Side-chain preferences of a nanobody against a Bacteroides PglD N-terminal domain-containing protein

A loop isoleucine, with both side chain and backbone accessible, marks the site on the target, a PglD N-terminal domain-containing protein from Bacteroides. The surrounding surface is mostly loops, mixing hydrophobic and charged residues. Every structure and binding outcome described here is computed rather than measured.

Target sequence: MYQRSRKSMGEAKTALIGSGDFAEQVADLGRESEIEVVGMFDGNRPKGSLVAGIPVLGNDDDVEPMFKDGVFDAIFICIGYARFDLKQKLYERFVGKVPMATIIHPTAVINPSARIGQNVLISECAIISKDCIIEDNVSIMPAALLSHEAHIGKHCFIAGRTAMAGKVTIGERSFIGLNSSIRDHVTIGHDATVGMGSVVTKDVADFDTVFGNPAKSRNKTRNDMNNNVLNNLTLGG

Starting nanobody sequence: QLQLVESGGGLVQAGGSMRLSCAASRNVAFFYSGWHRQAPGKQRELVAKILPRIKDYADSVKGRFTISRDNTKNTVYLQMNSLKVEDTAVYYCAAAESWLSEPYWGQGTQVTVSS

Here is the predicted structure of the unmutated complex.
Amino acid sequence: MYQRSRKSMGEAKTALIGSGDFAEQVADLGRESEIEVVGMFDGNRPKGSLVAGIPVLGNDDDVEPMFKDGVFDAIFICIGYARFDLKQKLYERFVGKVPMATIIHPTAVINPSARIGQNVLISECAIISKDCIIEDNVSIMPAALLSHEAHIGKHCFIAGRTAMAGKVTIGERSFIGLNSSIRDHVTIGHDATVGMGSVVTKDVADFDTVFGNPAKSRNKTRNDMNNNVLNNLTLGG
Amino acid sequence: QLQLVESGGGLVQAGGSMRLSCAASRNVAFFYSGWHRQAPGKQRELVAKILPRIKDYADSVKGRFTISRDNTKNTVYLQMNSLKVEDTAVYYCAAAESWLSEPYWGQGTQVTVSS
């Protein structure tokens, strides 16, 4: 029988950066993991207000002072795929200054040889195989399968049920859409977008967007696509 | 700056048990933490590592050693059972923010296993 709380086992106190829908998902996942979410930082909400029962502690400028005061042991940056620039900026602001949590759901299956960075989320039923490298600030959503020697660059968002064959490499700030399949040895560049349900059989260039089975380039950047397609791809999971 | 202090070493008879402790100056729940050892005349070797949801061990200690962490005490433990003379070494605690970071090291604690 699965235990819902680990509080009596010395759970690490974690404050979330952000208080939107992704932050609520992370908080919910944290209740089943080795963390205790003690607060959120969001400058667009009143200090002391509650989001899903969790107090807003202040804005980003309050993070380092409150860490030094012992309010929490680590942060987790809850910026999903809508703002990769902000996701990277907050990481760069706090890396080396405040410890960052890595949050792994108990049902995830992780080969001990995997190398996993800071501020990584690994959700329910994800599978991380032999010699995978997951760099800092990567989100891996439910039921994603990363086969042997996959390498995921910083700040990526890997949506649910993505299946990668062996030795796939994905560059920084890239989005892999829900239920995509990626052929072995494919290189996906940085700032790339793979649309949901795509079958990627060839490399994807930096900044490119691909869709379909087989996936084809749209010859457009994420910003070019941003108004309709990416937003509509997006219940990331 | 992270400081690590090992304790719990000493003399133990073969077949016995011992628990090493590594007290950290701050919380290390999300660090790559672990134990290394260096026997006389040998290179330092990884014994065990711990990070969220991941524990891994050198083949020579699998089934005998257990790594664990108590986040309320900022302490990483190594439980060593069924000790052998060849486990004799200086044991070092290490912790790093990521697998790419240079580790912080403790000063080491001597473990001596007598026959």

Numbering is sequential along each chain and follows no antibody scheme. Each round compares one mutation with the parent, the best design up to that point.

Round 1 changes R to M at position 53 in CDR2, where the arginine lies against target I104 and P106 and hydrogen-bonds to the backbone of H105, P106 and A108. Predicted affinity decreases sharply. The variant cannot be placed reliably on the target, possibly because methionine lacks the hydrogen-bond donors of arginine.

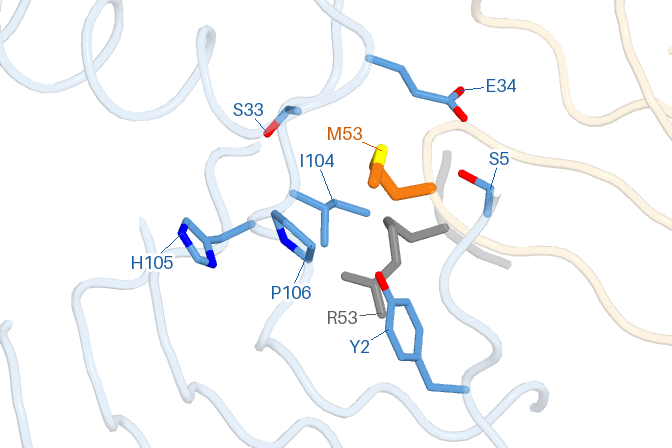
R to M at position 53 near target I104, H105 and P106, with the old side chain gray, the new one orange and target residues blue. Throughout, dashed lines are the polar contacts of just the one model drawn; only those that persist from model to model count as bonds in the text.

Round 2 changes L to F at position 100 in CDR3, where the leucine has no consistent partner. The variant is a better predicted binder and becomes the parent. The ring meets target G117, I133, I134 and E135, and binder S98 reaches target G117. This added packing probably outweighs the loss of the salt bridge from binder R69 to target E34 and of the contact from binder W99 to target I133.

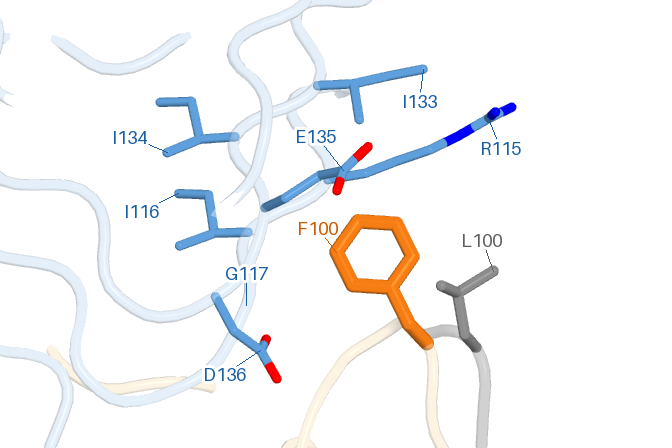
L to F at position 100, with target G117, I133, I134 and E135.

In round 3, E to M at position 97 replaces a CDR3 glutamate that only grazes target Q118. Predicted affinity is essentially unchanged, and the parent stays. Methionine rests on target P99, apparently to little net benefit.

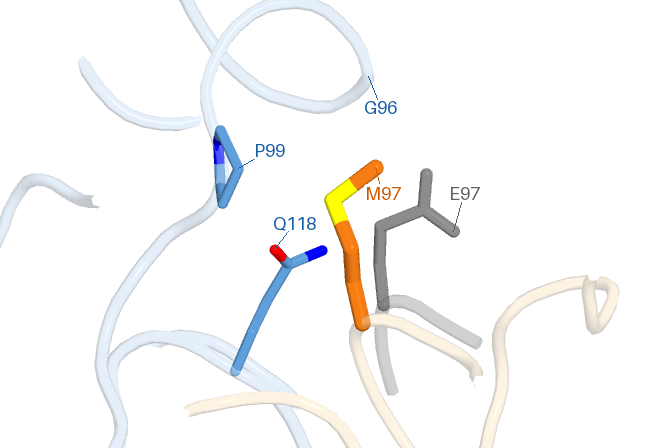
E to M at position 97, with target P99 and Q118.

Round 4 tests D to N at position 56, a CDR2 residue touching target P112. The calculation has no clear preference, so aspartate is retained. Asparagine only brushes target P112 and S113. Elsewhere, binder N27 gains contact with target G10 and A12 while binder R53 loses target I104 and H105, shifts that may offset each other.

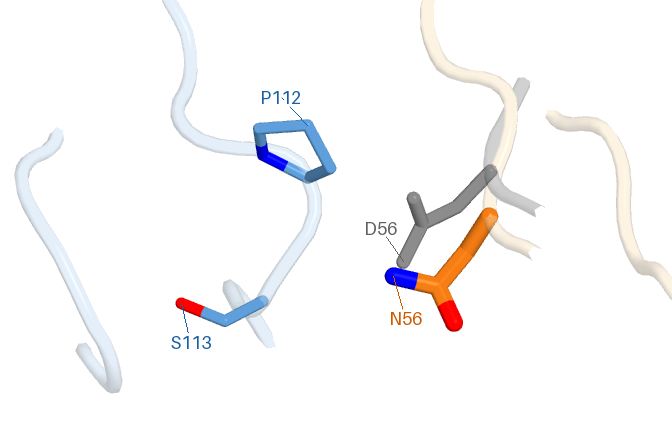
D to N at position 56, with target P112 and S113.

Round 5 changes F to T at position 30 in CDR1, where the ring contacts target A12, I35, A74 and A101. The mutation is computed to be favorable and is carried forward. Threonine keeps only A101, but binder N27 now touches target A12 and hydrogen-bonds to the backbone of G10. A smaller residue may let CDR1 settle more comfortably, although the same N27 contacts bring no net gain in round 4.

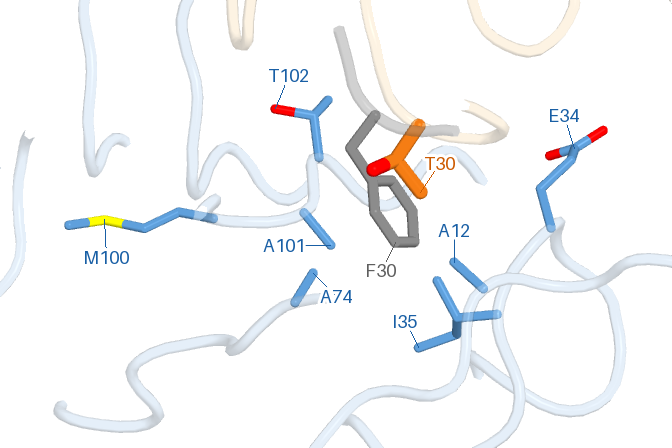
F to T at position 30, with target A12, I35, A74 and A101.

In round 6, F to I at position 100 replaces the ring that now spans target R115, I116, G117, I133 and I134. The variant is a far poorer predicted binder and is set aside. No dependable bound arrangement emerges, which suggests that a shorter, branched side chain cannot cover this patch as a flat ring does.

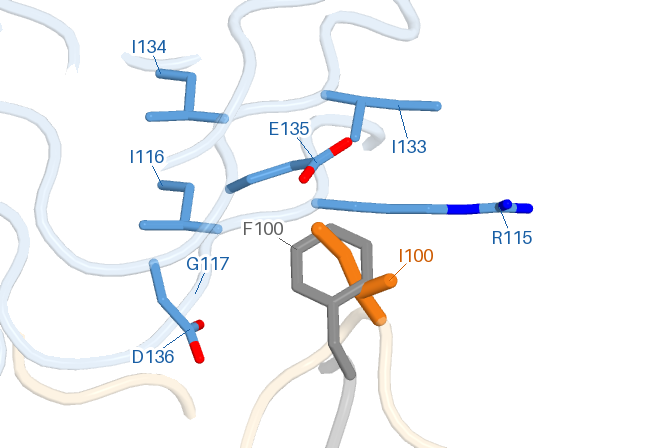
F to I at position 100, with target R115, I116, G117 and I133.

Round 7 tests W to Y at position 99 in CDR3. The tryptophan lies along target R115, and its backbone hydrogen-bonds to that of target I116. The mutation is computed to be about neutral and is not adopted. Tyrosine preserves both interactions, so a smaller aromatic group appears sufficient.

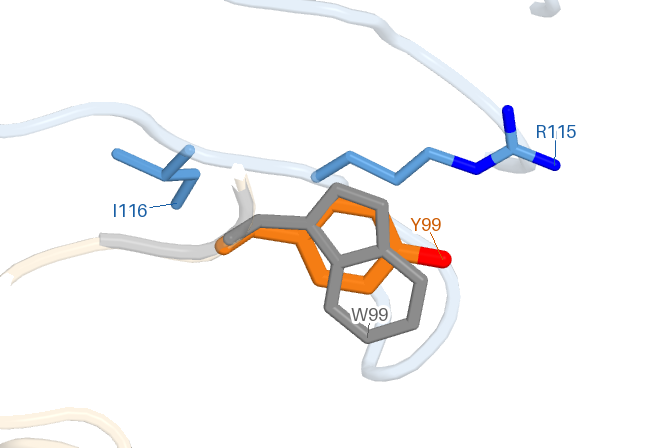
W to Y at position 99, with target R115 and I116.

Round 8 changes R to A at position 53, where the parent's arginine touches target I104 and P106 and bonds to the P106 backbone. The calculation strongly disfavors the mutation, and arginine stays. Alanine makes no lasting contact. Together with round 1, this points to a need for both reach and a polar, charged tip.

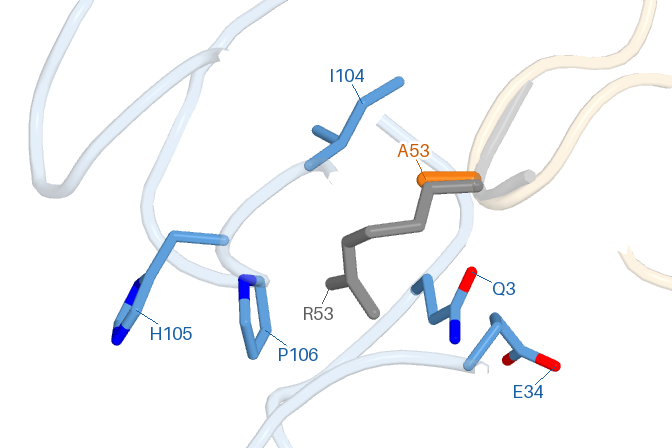
R to A at position 53, with target E34, I104 and P106.

In round 9, I to W at position 54 alters a CDR2 residue seated on target I110 and P112. Predicted affinity decreases greatly, leaving the parent in place. Tryptophan keeps both partners and adds target I116, so the contacts do not explain the result. Its bulk may be hard to accommodate.

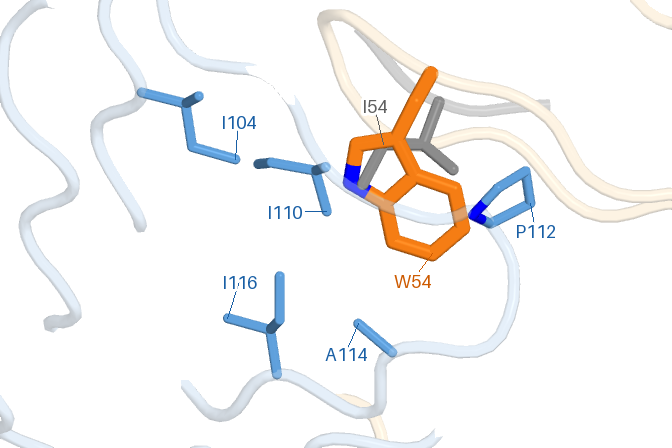
I to W at position 54, with target I110, P112 and I116.

Round 10 tests W to I at position 99, the residue that engages target R115 and the I116 backbone. This is expected to hurt, and tryptophan is kept. Isoleucine still touches R115, but the backbone hydrogen bond disappears and binder F100 loses target R115 and I116. New hydrogen bonds elsewhere apparently do not compensate. Since tyrosine is tolerated, an aromatic residue probably helps align CDR3.

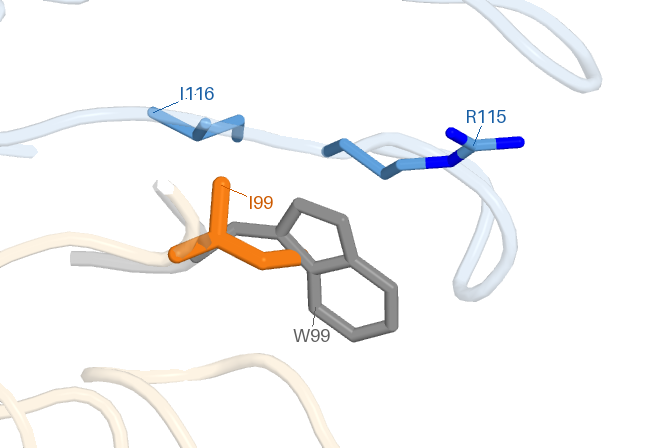
W to I at position 99, with target R115 and I116.

Round 11 changes T to L at position 30, where threonine touches only target A101. The variant is a poorer predicted binder and is dropped. Leucine also reaches target A12 and I35, as phenylalanine does, while binder N27 loses its contact with A12. Both larger residues may crowd N27 away from this surface.

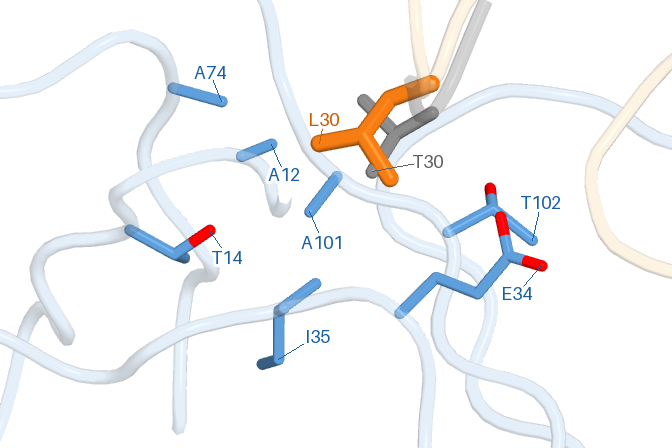
T to L at position 30, with target A12, I35 and A101.

In round 12, S to T at position 98 adds a methyl group to a CDR3 serine lying against target G117 and Q118. The mutation is computed to be highly unfavorable, so serine remains. Threonine keeps those neighbors, but binder W99 loses its backbone bond to target I116, and binder F100 loses target R115 and I116. Branching so near the main chain likely displaces the loop.

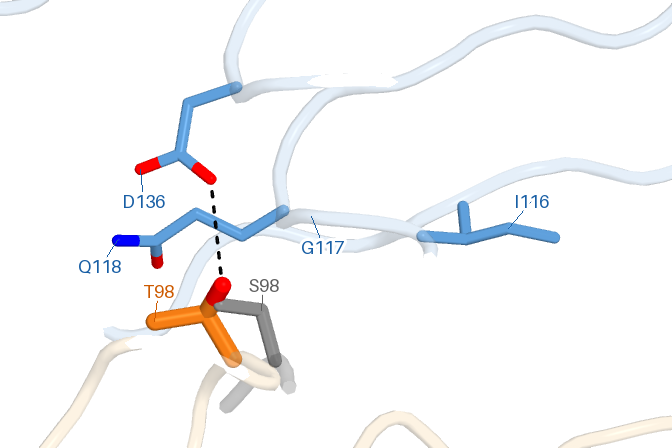
S to T at position 98, with target I116, G117 and Q118.

Round 13 tests L to F at position 51 in CDR2, where leucine makes no persistent contact. Predicted affinity increases, and the variant becomes the parent. Phenylalanine reaches target T102, I104 and I116, binder P52 meets target I104, and binder R53 forms a salt bridge with target E34. The ring plausibly fills a largely hydrophobic gap that leucine leaves open.

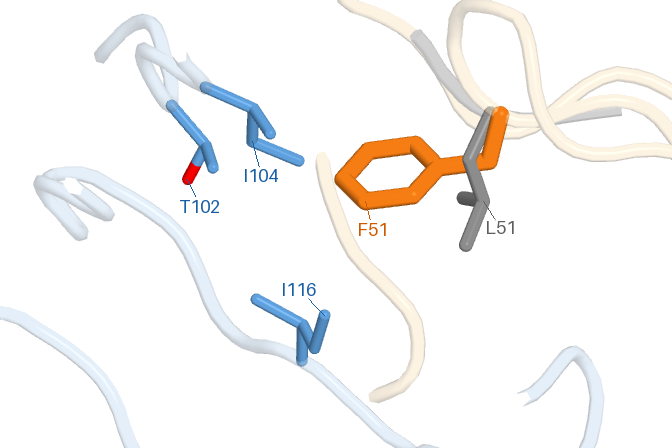
L to F at position 51, with target T102, I104 and I116.

Round 14 changes N to W at position 27 in CDR1. The asparagine hydrogen-bonds to the backbone of target G10 and E11 and touches A12 and D73. The mutation is disfavored by the calculation and is not kept. Tryptophan contacts target A12, D73, A74 and A101, but this broader packing seemingly cannot replace the hydrogen bonds.

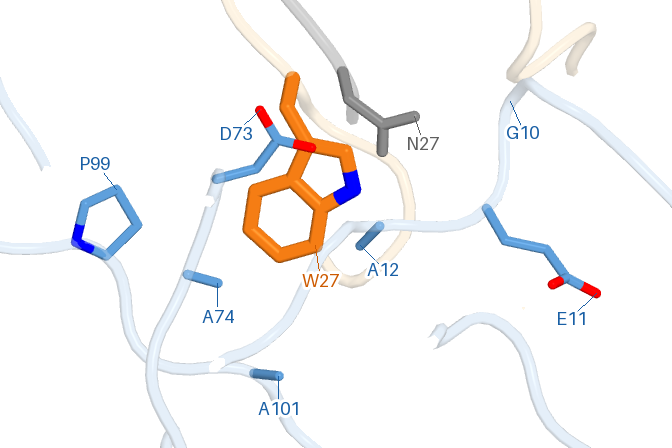
N to W at position 27, with target G10, E11, A12 and D73.

In round 15, F to L at position 100 puts the starting residue in place of the ring covering target R115, I116, G117 and I133. Predicted affinity decreases, and phenylalanine stays. Leucine merely skims target E135, and binder F51 loses target I104. As in rounds 2 and 6, the patch appears to suit an aromatic face.

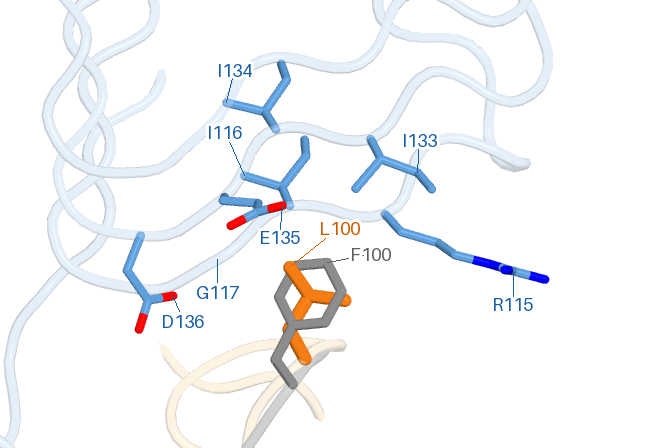
F to L at position 100, with target R115, G117, I133 and E135.

Round 16 tests Y to R at position 32 in CDR1, where tyrosine hydrogen-bonds to the backbone of target A114 and I116. The mutation is expected to hurt and is not adopted. Arginine finds no stable partner, perhaps because its flexible chain cannot position a polar group as the rigid ring does.

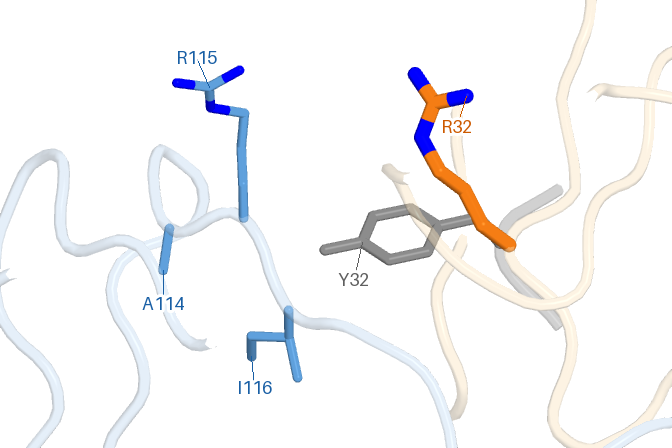
Y to R at position 32, with target A114, R115 and I116.

The best design is the round 13 variant, a far better predicted binder than the start, with a confidently modelled interface. It carries F to T at position 30, L to F at position 51 and L to F at position 100.

Final nanobody sequence: QLQLVESGGGLVQAGGSMRLSCAASRNVATFYSGWHRQAPGKQRELVAKIFPRIKDYADSVKGRFTISRDNTKNTVYLQMNSLKVEDTAVYYCAAAESWFSEPYWGQGTQVTVSS

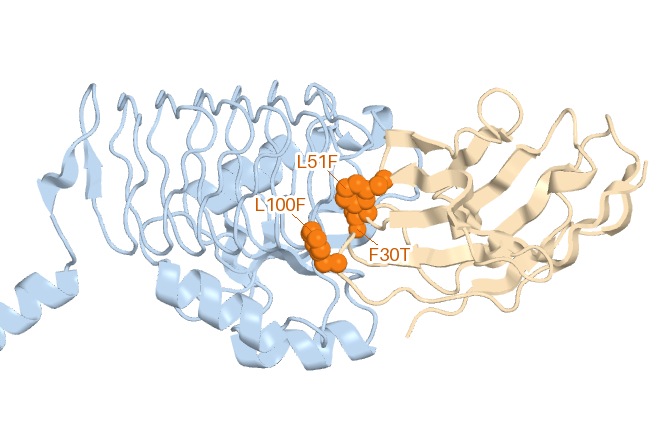
The final complex, with the target pale blue, the binder pale orange and the side chains that differ from the start as orange spheres.

The predictions favor a binder that surrounds target I116, with phenylalanines at positions 51 and 100 packing against it and Y32 bonding to its backbone. Binder position 99 also pairs with that backbone, and does best as tryptophan or tyrosine beside a small serine at 98. In CDR2, the calculations prefer arginine at 53, which reaches target E34 and nearby backbone, and isoleucine at 54. In CDR1, they prefer a hydrogen-bonding asparagine at 27 and a compact threonine at 30. Positions 56 and 97 tolerate the one alternative tried at each.

The predictions disfavor the aliphatic residues tried at 51, 99 and 100, branching at 98, extra bulk at 30 or 54, and loss of the hydrogen bonds at 27, 32 or 53. In this series, a larger side chain is expected to help where the smaller one makes no consistent contact, and to hurt where the binder already fits closely.